Client: The target is an AMP-binding enzyme C-terminal domain-containing protein from an Actinomycetes bacterium.

Target sequence: MVRCSSGPSPNVIPKEVEEVLDALDGVLESAVVGRPDADFGEVVVAVVVGEPGVTVDPEVLRLKARERLAGFKVPKQVLIVDELPRNALGKVEKARIRGDLAGLDADPNGLARMA

Starting minibinder: GLERAYRRIRRQFARDARRAAAIENRLERLKAYFQAVVKFRRELVGLQERAVEAGDPELAEQFRVAAFQKLQLEFFVKRKIDRVEAAQ

Predicted starting complex, target first:
């Protein structure tokens, strides 16, 4: 019996990462997206909505995520936002998130605000 | 108009959310925020009904969608409340 993957490249399932992030203290919800990368095709980015009244440190979140995820699954970037964009069906609009991330390339030290 | 009414309830939600955010106890804070989201969703349903009555089905659909999106936020807040309660 053969254990198969769909290919030789690493697979990061956004939902797996989102479930870990959503369980962390201070996180209300998250969206995990790929961002284009010339070397790897995509890199993992997490966009996180913090609980009301809580200041969330992206590096603390990455540290906590590393306790529960294999290293390649840990987002390379975590951004804190006020809300996630959603389409008419109530689903997170990840294409819009990717577009907003492209607009933030000129501010590598800034945190994204989605509203 | 209905657009002005929408801006009013959006501003009220922002005030309610800020008030919830100032609550020190985490579980009470989350519960107050949940109530603010529920209130806003219900007000959006009310605007949907008014748009139907005004014969503007396109605007009514926009309010229906907005209300549904807040229902999703409501779910995530409730899920967090349940997790916090289970940990205590």

Consultant: All structures and outcomes here are computed predictions, with nothing measured in a lab.

Client: With the starting design as parent, would editing binder leucine 30 to asparagine and valine 65 to leucine be expected to raise or lower binding?

Consultant: Lower it, most likely. In helix 2, Leu30 rests against target Glu51 and Pro52; Asn30 keeps the proline contact and hydrogen-bonds to Glu51. In helix 3, Leu65 meets target Ala88 as valine does. Binder Lys80 gains a salt bridge to Glu51, while binder Ala21 loses Pro52. Neither edit can be blamed alone.

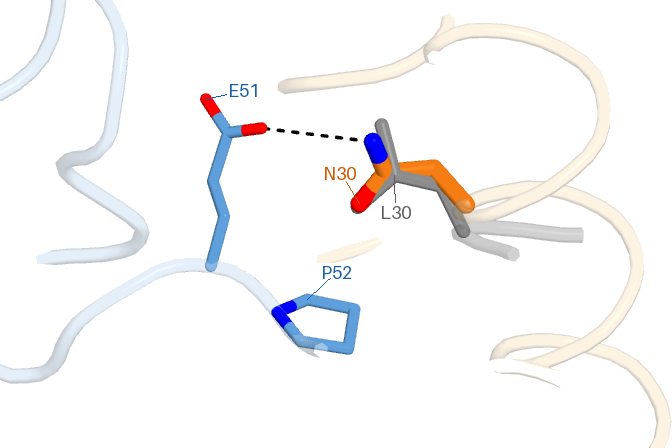
Leucine 30 to asparagine beside target Glu51 and Pro52, with the old side chain gray, the new one orange and target residues blue. In every panel, a dashed line is a polar contact in that particular model; a bond that most other predictions lack is treated as absent in the text.

Client: Is predicted binding enhanced by leucine 30 to methionine with valine 65 to alanine?

Consultant: No, it is predicted to diminish. Met30 preserves the contacts with target Glu51 and Pro52, but the shorter Ala65 slips away from target Ala88. That gap may matter, or flexible methionine may fit less snugly than leucine.

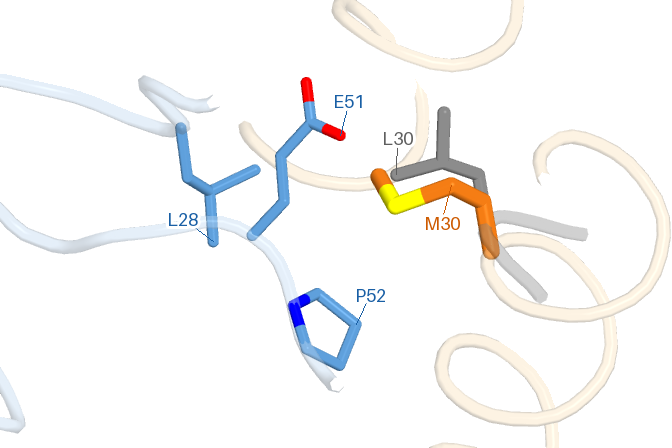
Leucine 30 to methionine near target Leu28, Glu51 and Pro52.

Client: Does a variant with glutamine 72 to glutamate and phenylalanine 76 to aspartate outperform the parent?

Consultant: No, it is expected to underperform. Both edits lie in helix 3. Glu72 retains the contact with target Gly90, though binder Phe68 loses its own. Phe76 lies against target Glu29, whereas Asp76 brings a like charge close to it. Repulsion plausibly outweighs the new salt bridges from Asp76 to target Arg86 and from binder Lys80 to target Glu51.

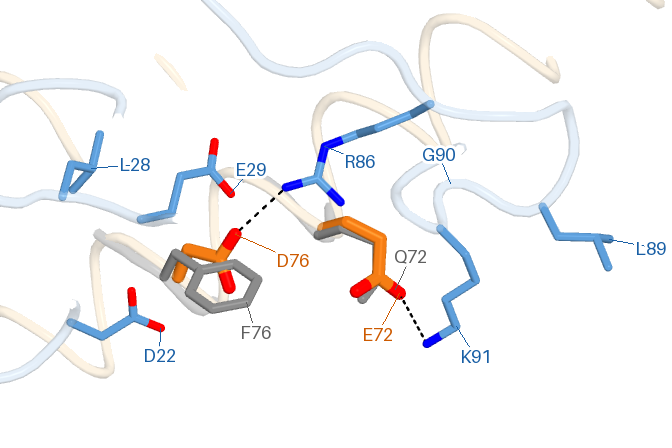
Phenylalanine 76 to aspartate and glutamine 72 to glutamate, with target Glu29, Arg86 and Gly90.

Client: Consider tyrosine 33 to phenylalanine with arginine 83 to leucine. Is that predicted to raise, lower or preserve binding?

Consultant: It lowers predicted binding. In helix 2, Phe33 still meets target Pro52 without the hydroxyl. Late in helix 3, Arg83 hydrogen-bonds to the backbone of target Asp22 and touches Ala23, and leucine does neither. That is the visible loss, but it need not be the cause.

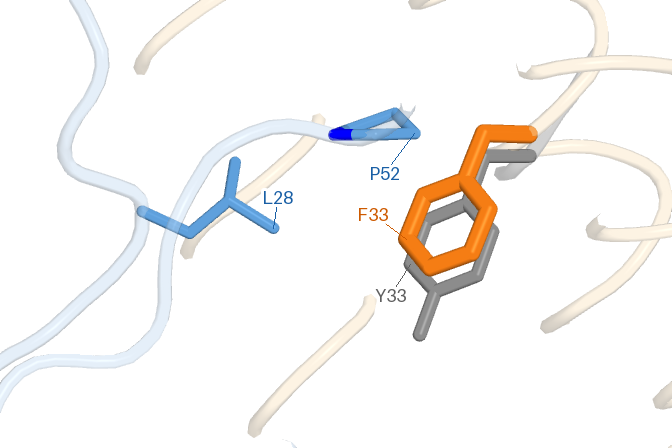
Tyrosine 33 to phenylalanine near target Leu28 and Pro52.

Client: Which way does predicted affinity shift with phenylalanine 76 to tyrosine and arginine 83 to tyrosine?

Consultant: Neither way; it is likely about unchanged. Tyr76 sits against target Glu29 as phenylalanine does. Tyr83 only grazes target Asp22 and Ala23, which suggests that the arginine's hydrogen bond is dispensable. The starting design remains the parent.

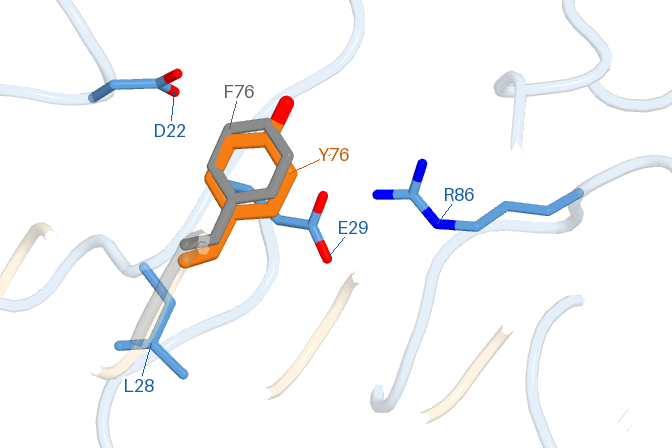
Phenylalanine 76 to tyrosine near target Leu28, Glu29 and Arg86.

Client: Is a variant with glutamate 3 to arginine and phenylalanine 68 to asparagine expected to be a stronger binder?

Consultant: Yes, it is predicted to be stronger, and it becomes the parent. In helix 3, Phe68 leans on target Leu89 and Gly90, while Asn68 hydrogen-bonds to the backbone of Leu89. A small amide may suit this loop's exposed backbone. Position 3, in helix 1, has no lasting target contact either way, though its charge reversal could help indirectly.

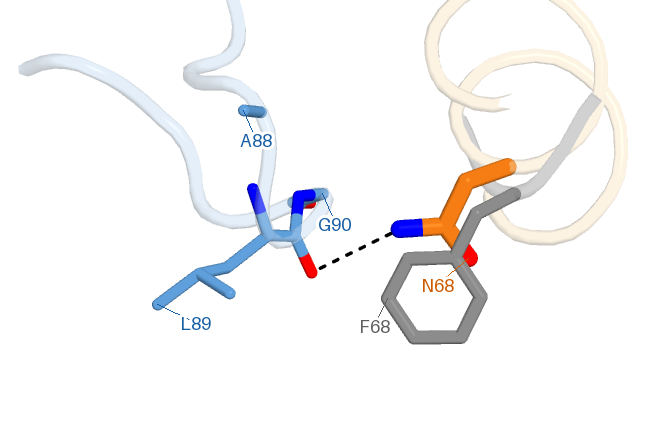
Phenylalanine 68 to asparagine beside target Ala88, Leu89 and Gly90.

Client: Would phenylalanine 76 to histidine with lysine 80 to glutamate be expected to raise or lower binding?

Consultant: It is predicted to lower it sharply, and no reliable bound arrangement emerges. In the parent, Phe76 covers target Glu29, and Lys80 in helix 3 hydrogen-bonds to the backbones of target Asp22, Leu24 and Val27 while touching Leu28 and Glu51. Glutamate cannot donate those bonds and would bring negative charge into an acidic region. It is the likelier culprit, though histidine may contribute.

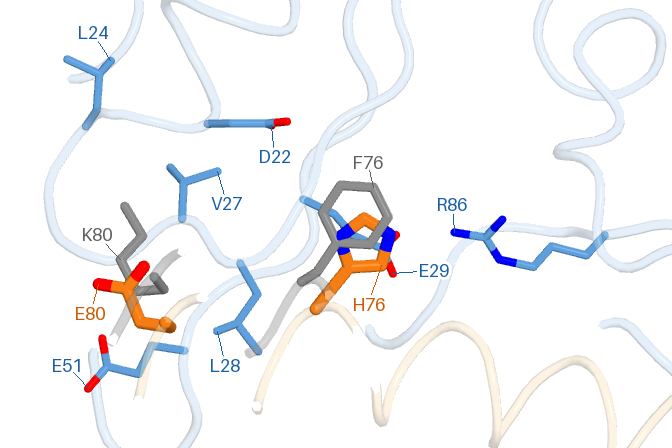
Lysine 80 to glutamate and phenylalanine 76 to histidine, with target Asp22, Leu24, Val27 and Glu29.

Client: Is modelled binding enhanced by valine 65 to alanine with arginine 79 to asparagine?

Consultant: No, the prediction has it diminished. Ala65 keeps touching target Ala88 this time. In the parent, Arg79 in helix 3 forms salt bridges with target Glu19 and Asp22, and short, neutral asparagine loses both, a plausible cost. Binder Asn68 and Arg83 also lose their bonds to target Leu89 and Glu19, respectively. New bonds from binder Gln69 and Lys80 apparently do not compensate.

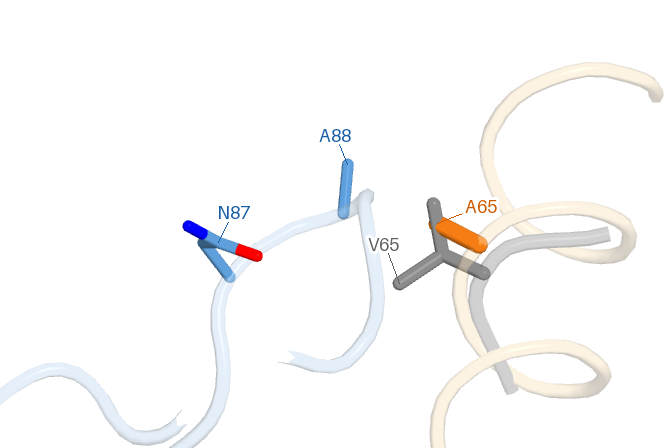
Valine 65 to alanine beside target Asn87 and Ala88.

Client: Does arginine 26 to asparagine with leucine 30 to lysine outperform the parent?

Consultant: No, it is predicted to underperform badly, and its placement on the target is uncertain. In the parent, Arg26 in helix 2 pairs with target Asp25 and Glu51, and Leu30 lies against Glu51 and Pro52. Removing that charge pairing and a neighbouring nonpolar side chain together may unseat the helix.

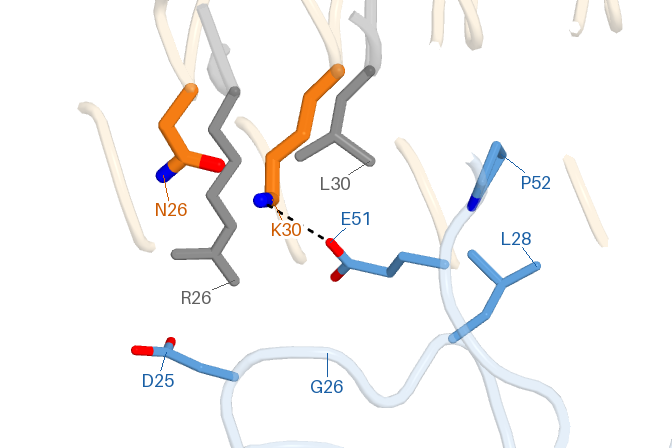
Leucine 30 to lysine and arginine 26 to asparagine, with target Asp25, Glu51 and Pro52.

Client: Consider arginine 26 to glutamine with asparagine 68 to tryptophan. What is expected to happen to binding?

Consultant: Predicted binding falls steeply. Gln26 offers a hydrogen bond to target Glu51 in place of the salt bridges to Asp25 and Glu51. Trp68 still bonds to the backbone of target Leu89 and adds contact with Leu89 and Gly90. Binder Arg29 and Lys80 pair with Glu51, but binder Leu30, Val65 and Gln69 each lose a contact. The missing charge, the added bulk or both may disturb the fit.

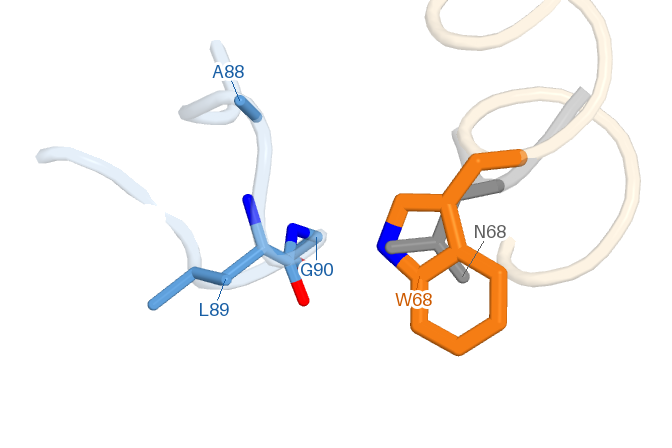
Asparagine 68 to tryptophan beside target Ala88, Leu89 and Gly90.

Client: In which direction do glutamine 69 to lysine and phenylalanine 76 to valine shift predicted affinity?

Consultant: Upward; affinity is expected to rise, and both edits carry forward. In helix 3, Lys69 stays against target Arg86 but lacks the glutamine's backbone hydrogen bond. Val76 touches target Leu28 as well as Glu29, so a compact nonpolar group may nestle better against this strand. Binder Lys80 gains a salt bridge to target Glu51, while binder Lys70 and Arg79 lose theirs to target Glu83 and Asp22. The credit cannot be divided between the edits.

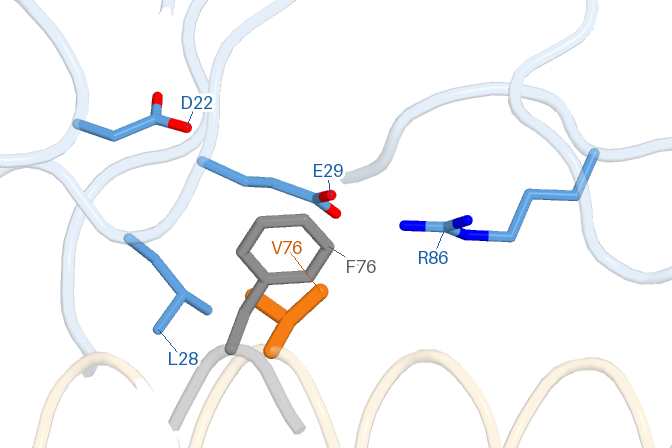
Phenylalanine 76 to valine near target Leu28, Glu29 and Arg86.

Client: Is a variant with tyrosine 6 to lysine and glutamate 53 to arginine expected to be stronger than this parent?

Consultant: No, the two are predicted to be about equivalent, so the parent stays. Position 6 in helix 1 and position 53 in helix 2 have no settled contact with the target before or after. Extra positive charge at these sites seems to offer little.

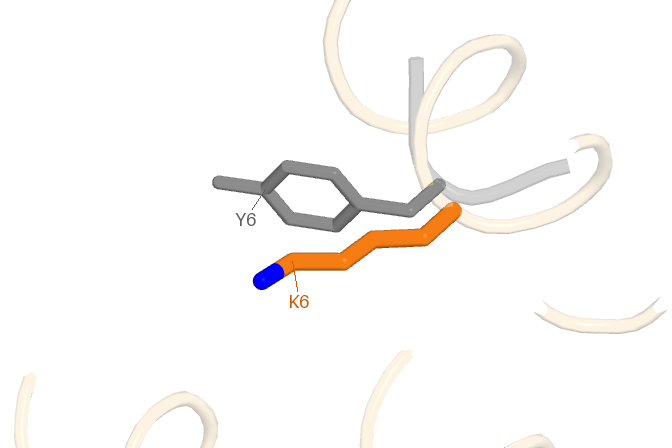
Tyrosine 6 to lysine, with no target residue close enough to be drawn.

Client: Would valine 65 to alanine with glutamine 72 to alanine be expected to raise or lower binding?

Consultant: Raise it, most likely, making this the new parent. Ala65 still touches target Ala88, and Ala72 keeps the contacts with target Arg86 and Gly90, so the contacts alone do not explain the gain. Smaller side chains may let helix 3 settle against the loop, and alanine favors helices. Ala65 also appears in two earlier variants predicted to be weaker, so its effect may depend on its partners.

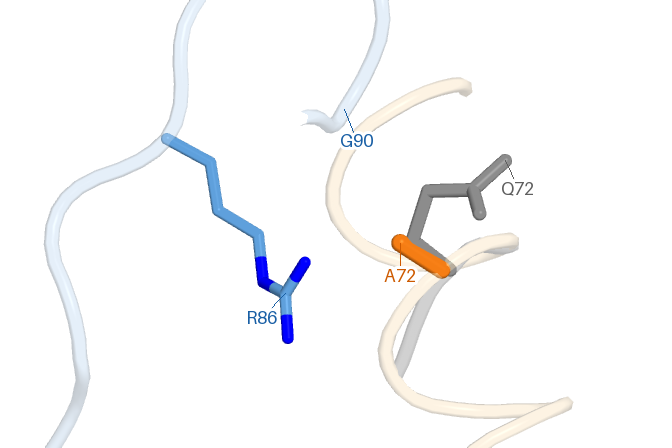
Glutamine 72 to alanine beside target Arg86 and Gly90.

Client: Is computed binding enhanced by alanine 72 to tyrosine with lysine 80 to threonine?

Consultant: No, it is expected to be greatly diminished. Tyr72 keeps target Arg86 and Gly90 and adds a hydrogen bond to the Leu89 backbone. Thr80 touches only target Leu28, giving up the lysine's backbone bonds and its salt bridge to Glu51. Binder Leu30 and Arg83 also lose contacts, although binder Arg79 regains target Asp22. Threonine appears too short to replace lysine, and tyrosine's bulk may add to the cost.

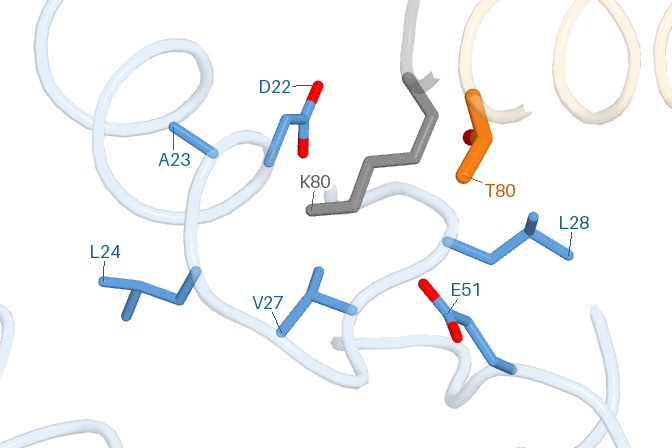
Lysine 80 to threonine, with target Asp22, Leu24, Val27, Leu28 and Glu51.

Client: Does alanine 21 to serine with arginine 29 to tryptophan outperform the parent?

Consultant: No, it underperforms by a wide margin in the prediction. In helix 1, Ala21 rests on target Pro52, whereas serine only brushes Pro52 and Gly53. In helix 2, Trp29 spreads over target Glu51, Pro52 and Val54 but lacks the arginine's hydrogen bond to the Pro52 backbone. Binder Leu30 loses both its contacts, and binder Val77 leaves target Leu28, as though the large ring props the surfaces apart.

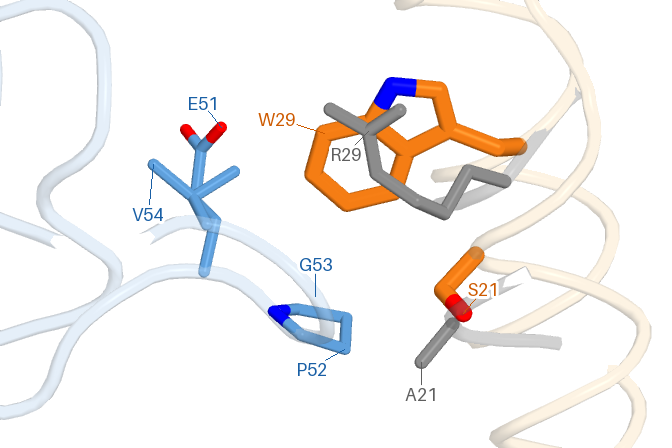
Arginine 29 to tryptophan and alanine 21 to serine, with target Glu51, Pro52, Gly53 and Val54.

Client: Consider asparagine 68 to methionine with alanine 72 to phenylalanine. Is predicted binding raised, lowered or preserved?

Consultant: It is lowered substantially, by prediction. In this parent, Asn68 hydrogen-bonds to the backbone of target Ala88; Met68 merely lies against Leu89. Phe72 meets target Arg86 and Gly90 as alanine does, but needs much more room. This loop seems to prefer a polar partner at 68, little bulk at 72, or both.

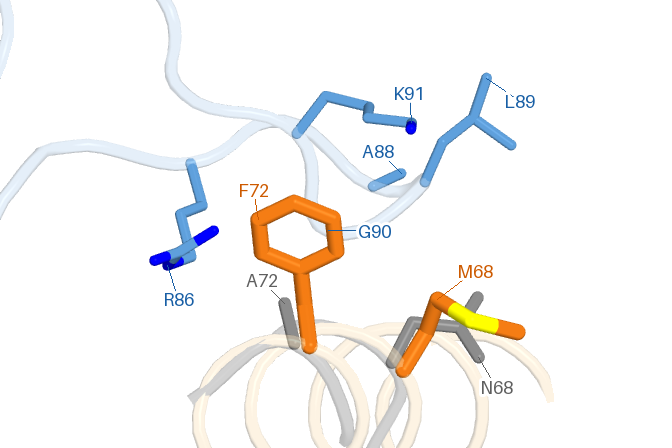
Alanine 72 to phenylalanine and asparagine 68 to methionine, with target Arg86, Ala88, Leu89 and Gly90.

Client: Which way do leucine 30 to aspartate and arginine 79 to valine move predicted affinity?

Consultant: Downward; affinity is expected to drop a long way, and the complex cannot be modelled with confidence. Asp30 would put a negative charge where leucine meets target Glu51 and Pro52. Val79 cannot form the arginine's salt bridge to target Glu19. Both edits plausibly worsen the match to this acidic surface.

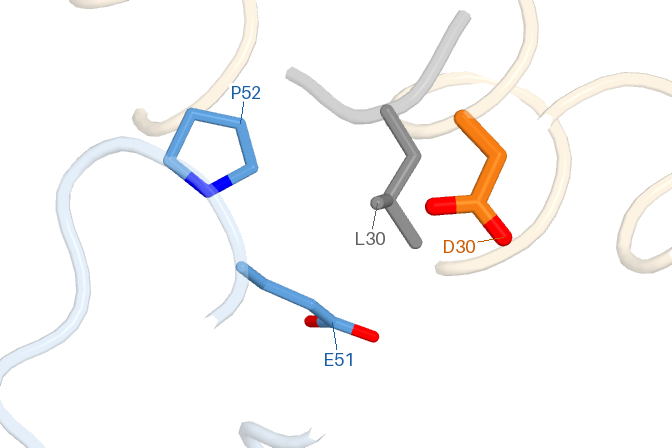
Leucine 30 to aspartate beside target Glu51 and Pro52.

Client: Is a variant with leucine 30 to asparagine and arginine 83 to glutamine expected to be a stronger binder?

Consultant: No, it is predicted to be roughly equivalent, and the parent stays. Asn30 again hydrogen-bonds to target Glu51 and touches Pro52, while binder Ala21 loses Pro52. Gln83 only skims target Asp22 and Ala23, dropping the arginine's salt bridge to Glu19 and backbone bond to Asp22. Neither Leu30 nor Arg83 appears essential in this parent.

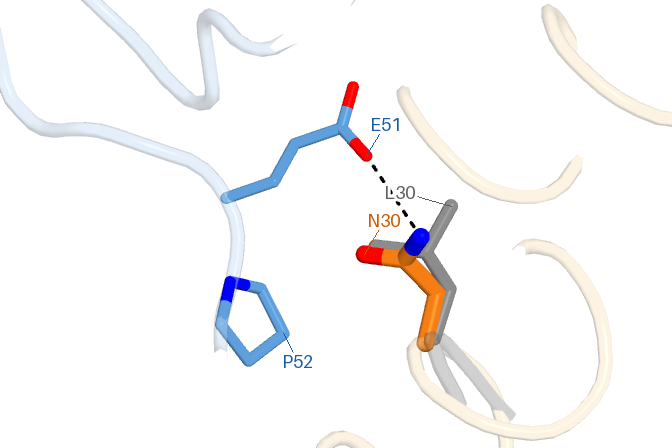
Leucine 30 to asparagine near target Glu51 and Pro52.

Client: Which design is best overall?

Consultant: The one carrying glutamate 3 to arginine, valine 65 to alanine, phenylalanine 68 to asparagine, glutamine 69 to lysine, glutamine 72 to alanine and phenylalanine 76 to valine. It is predicted to bind far better than the start, with a confidently modelled interface.

Final sequence: GLRRAYRRIRRQFARDARRAAAIENRLERLKAYFQAVVKFRRELVGLQERAVEAGDPELAEQFRAAANKKLALEFVVKRKIDRVEAAQ

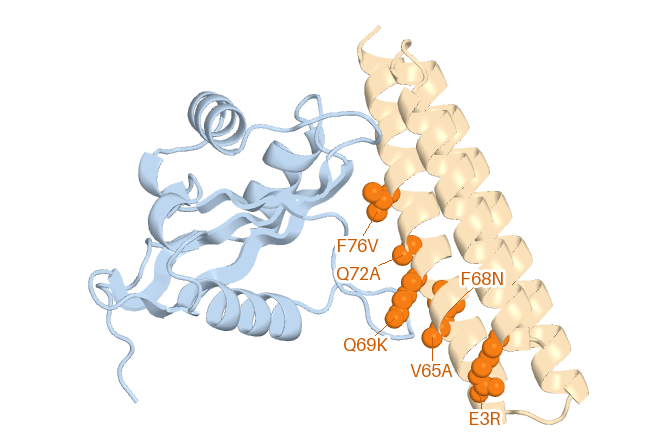
The whole final complex, with the target pale blue, the binder pale orange and side chains that differ from the start as orange spheres.

Client: What does this target want from a binder?

Consultant: The predictions favor long, positive side chains facing its acidic patch, with the caveat that every variant pairs two edits. Binder Lys80 appears central, bonding to the backbones of target Asp22, Leu24 and Val27 and pairing with Glu51. Binder Arg26 pairs with target Asp25 and Glu51, and binder Arg79 with Glu19. Binder position 83 is more forgiving.

Around target Pro52, they favor keeping binder Ala21, Arg29 and Tyr33, with leucine or possibly asparagine at 30. Against target Leu28 and Glu29, they favor compact, nonpolar binder Val76 and Val77. Along the target loop from Arg86 to Gly90, they favor alanine at binder positions 65 and 72 and a hydrogen-bonding asparagine at 68, with Lys69 alongside.

They disfavor acidic residues at binder positions 30, 72, 76 and 80, short replacements at 26, 79 and 80, and bulky side chains at 29, 68 and 72, even when that bulk adds contacts.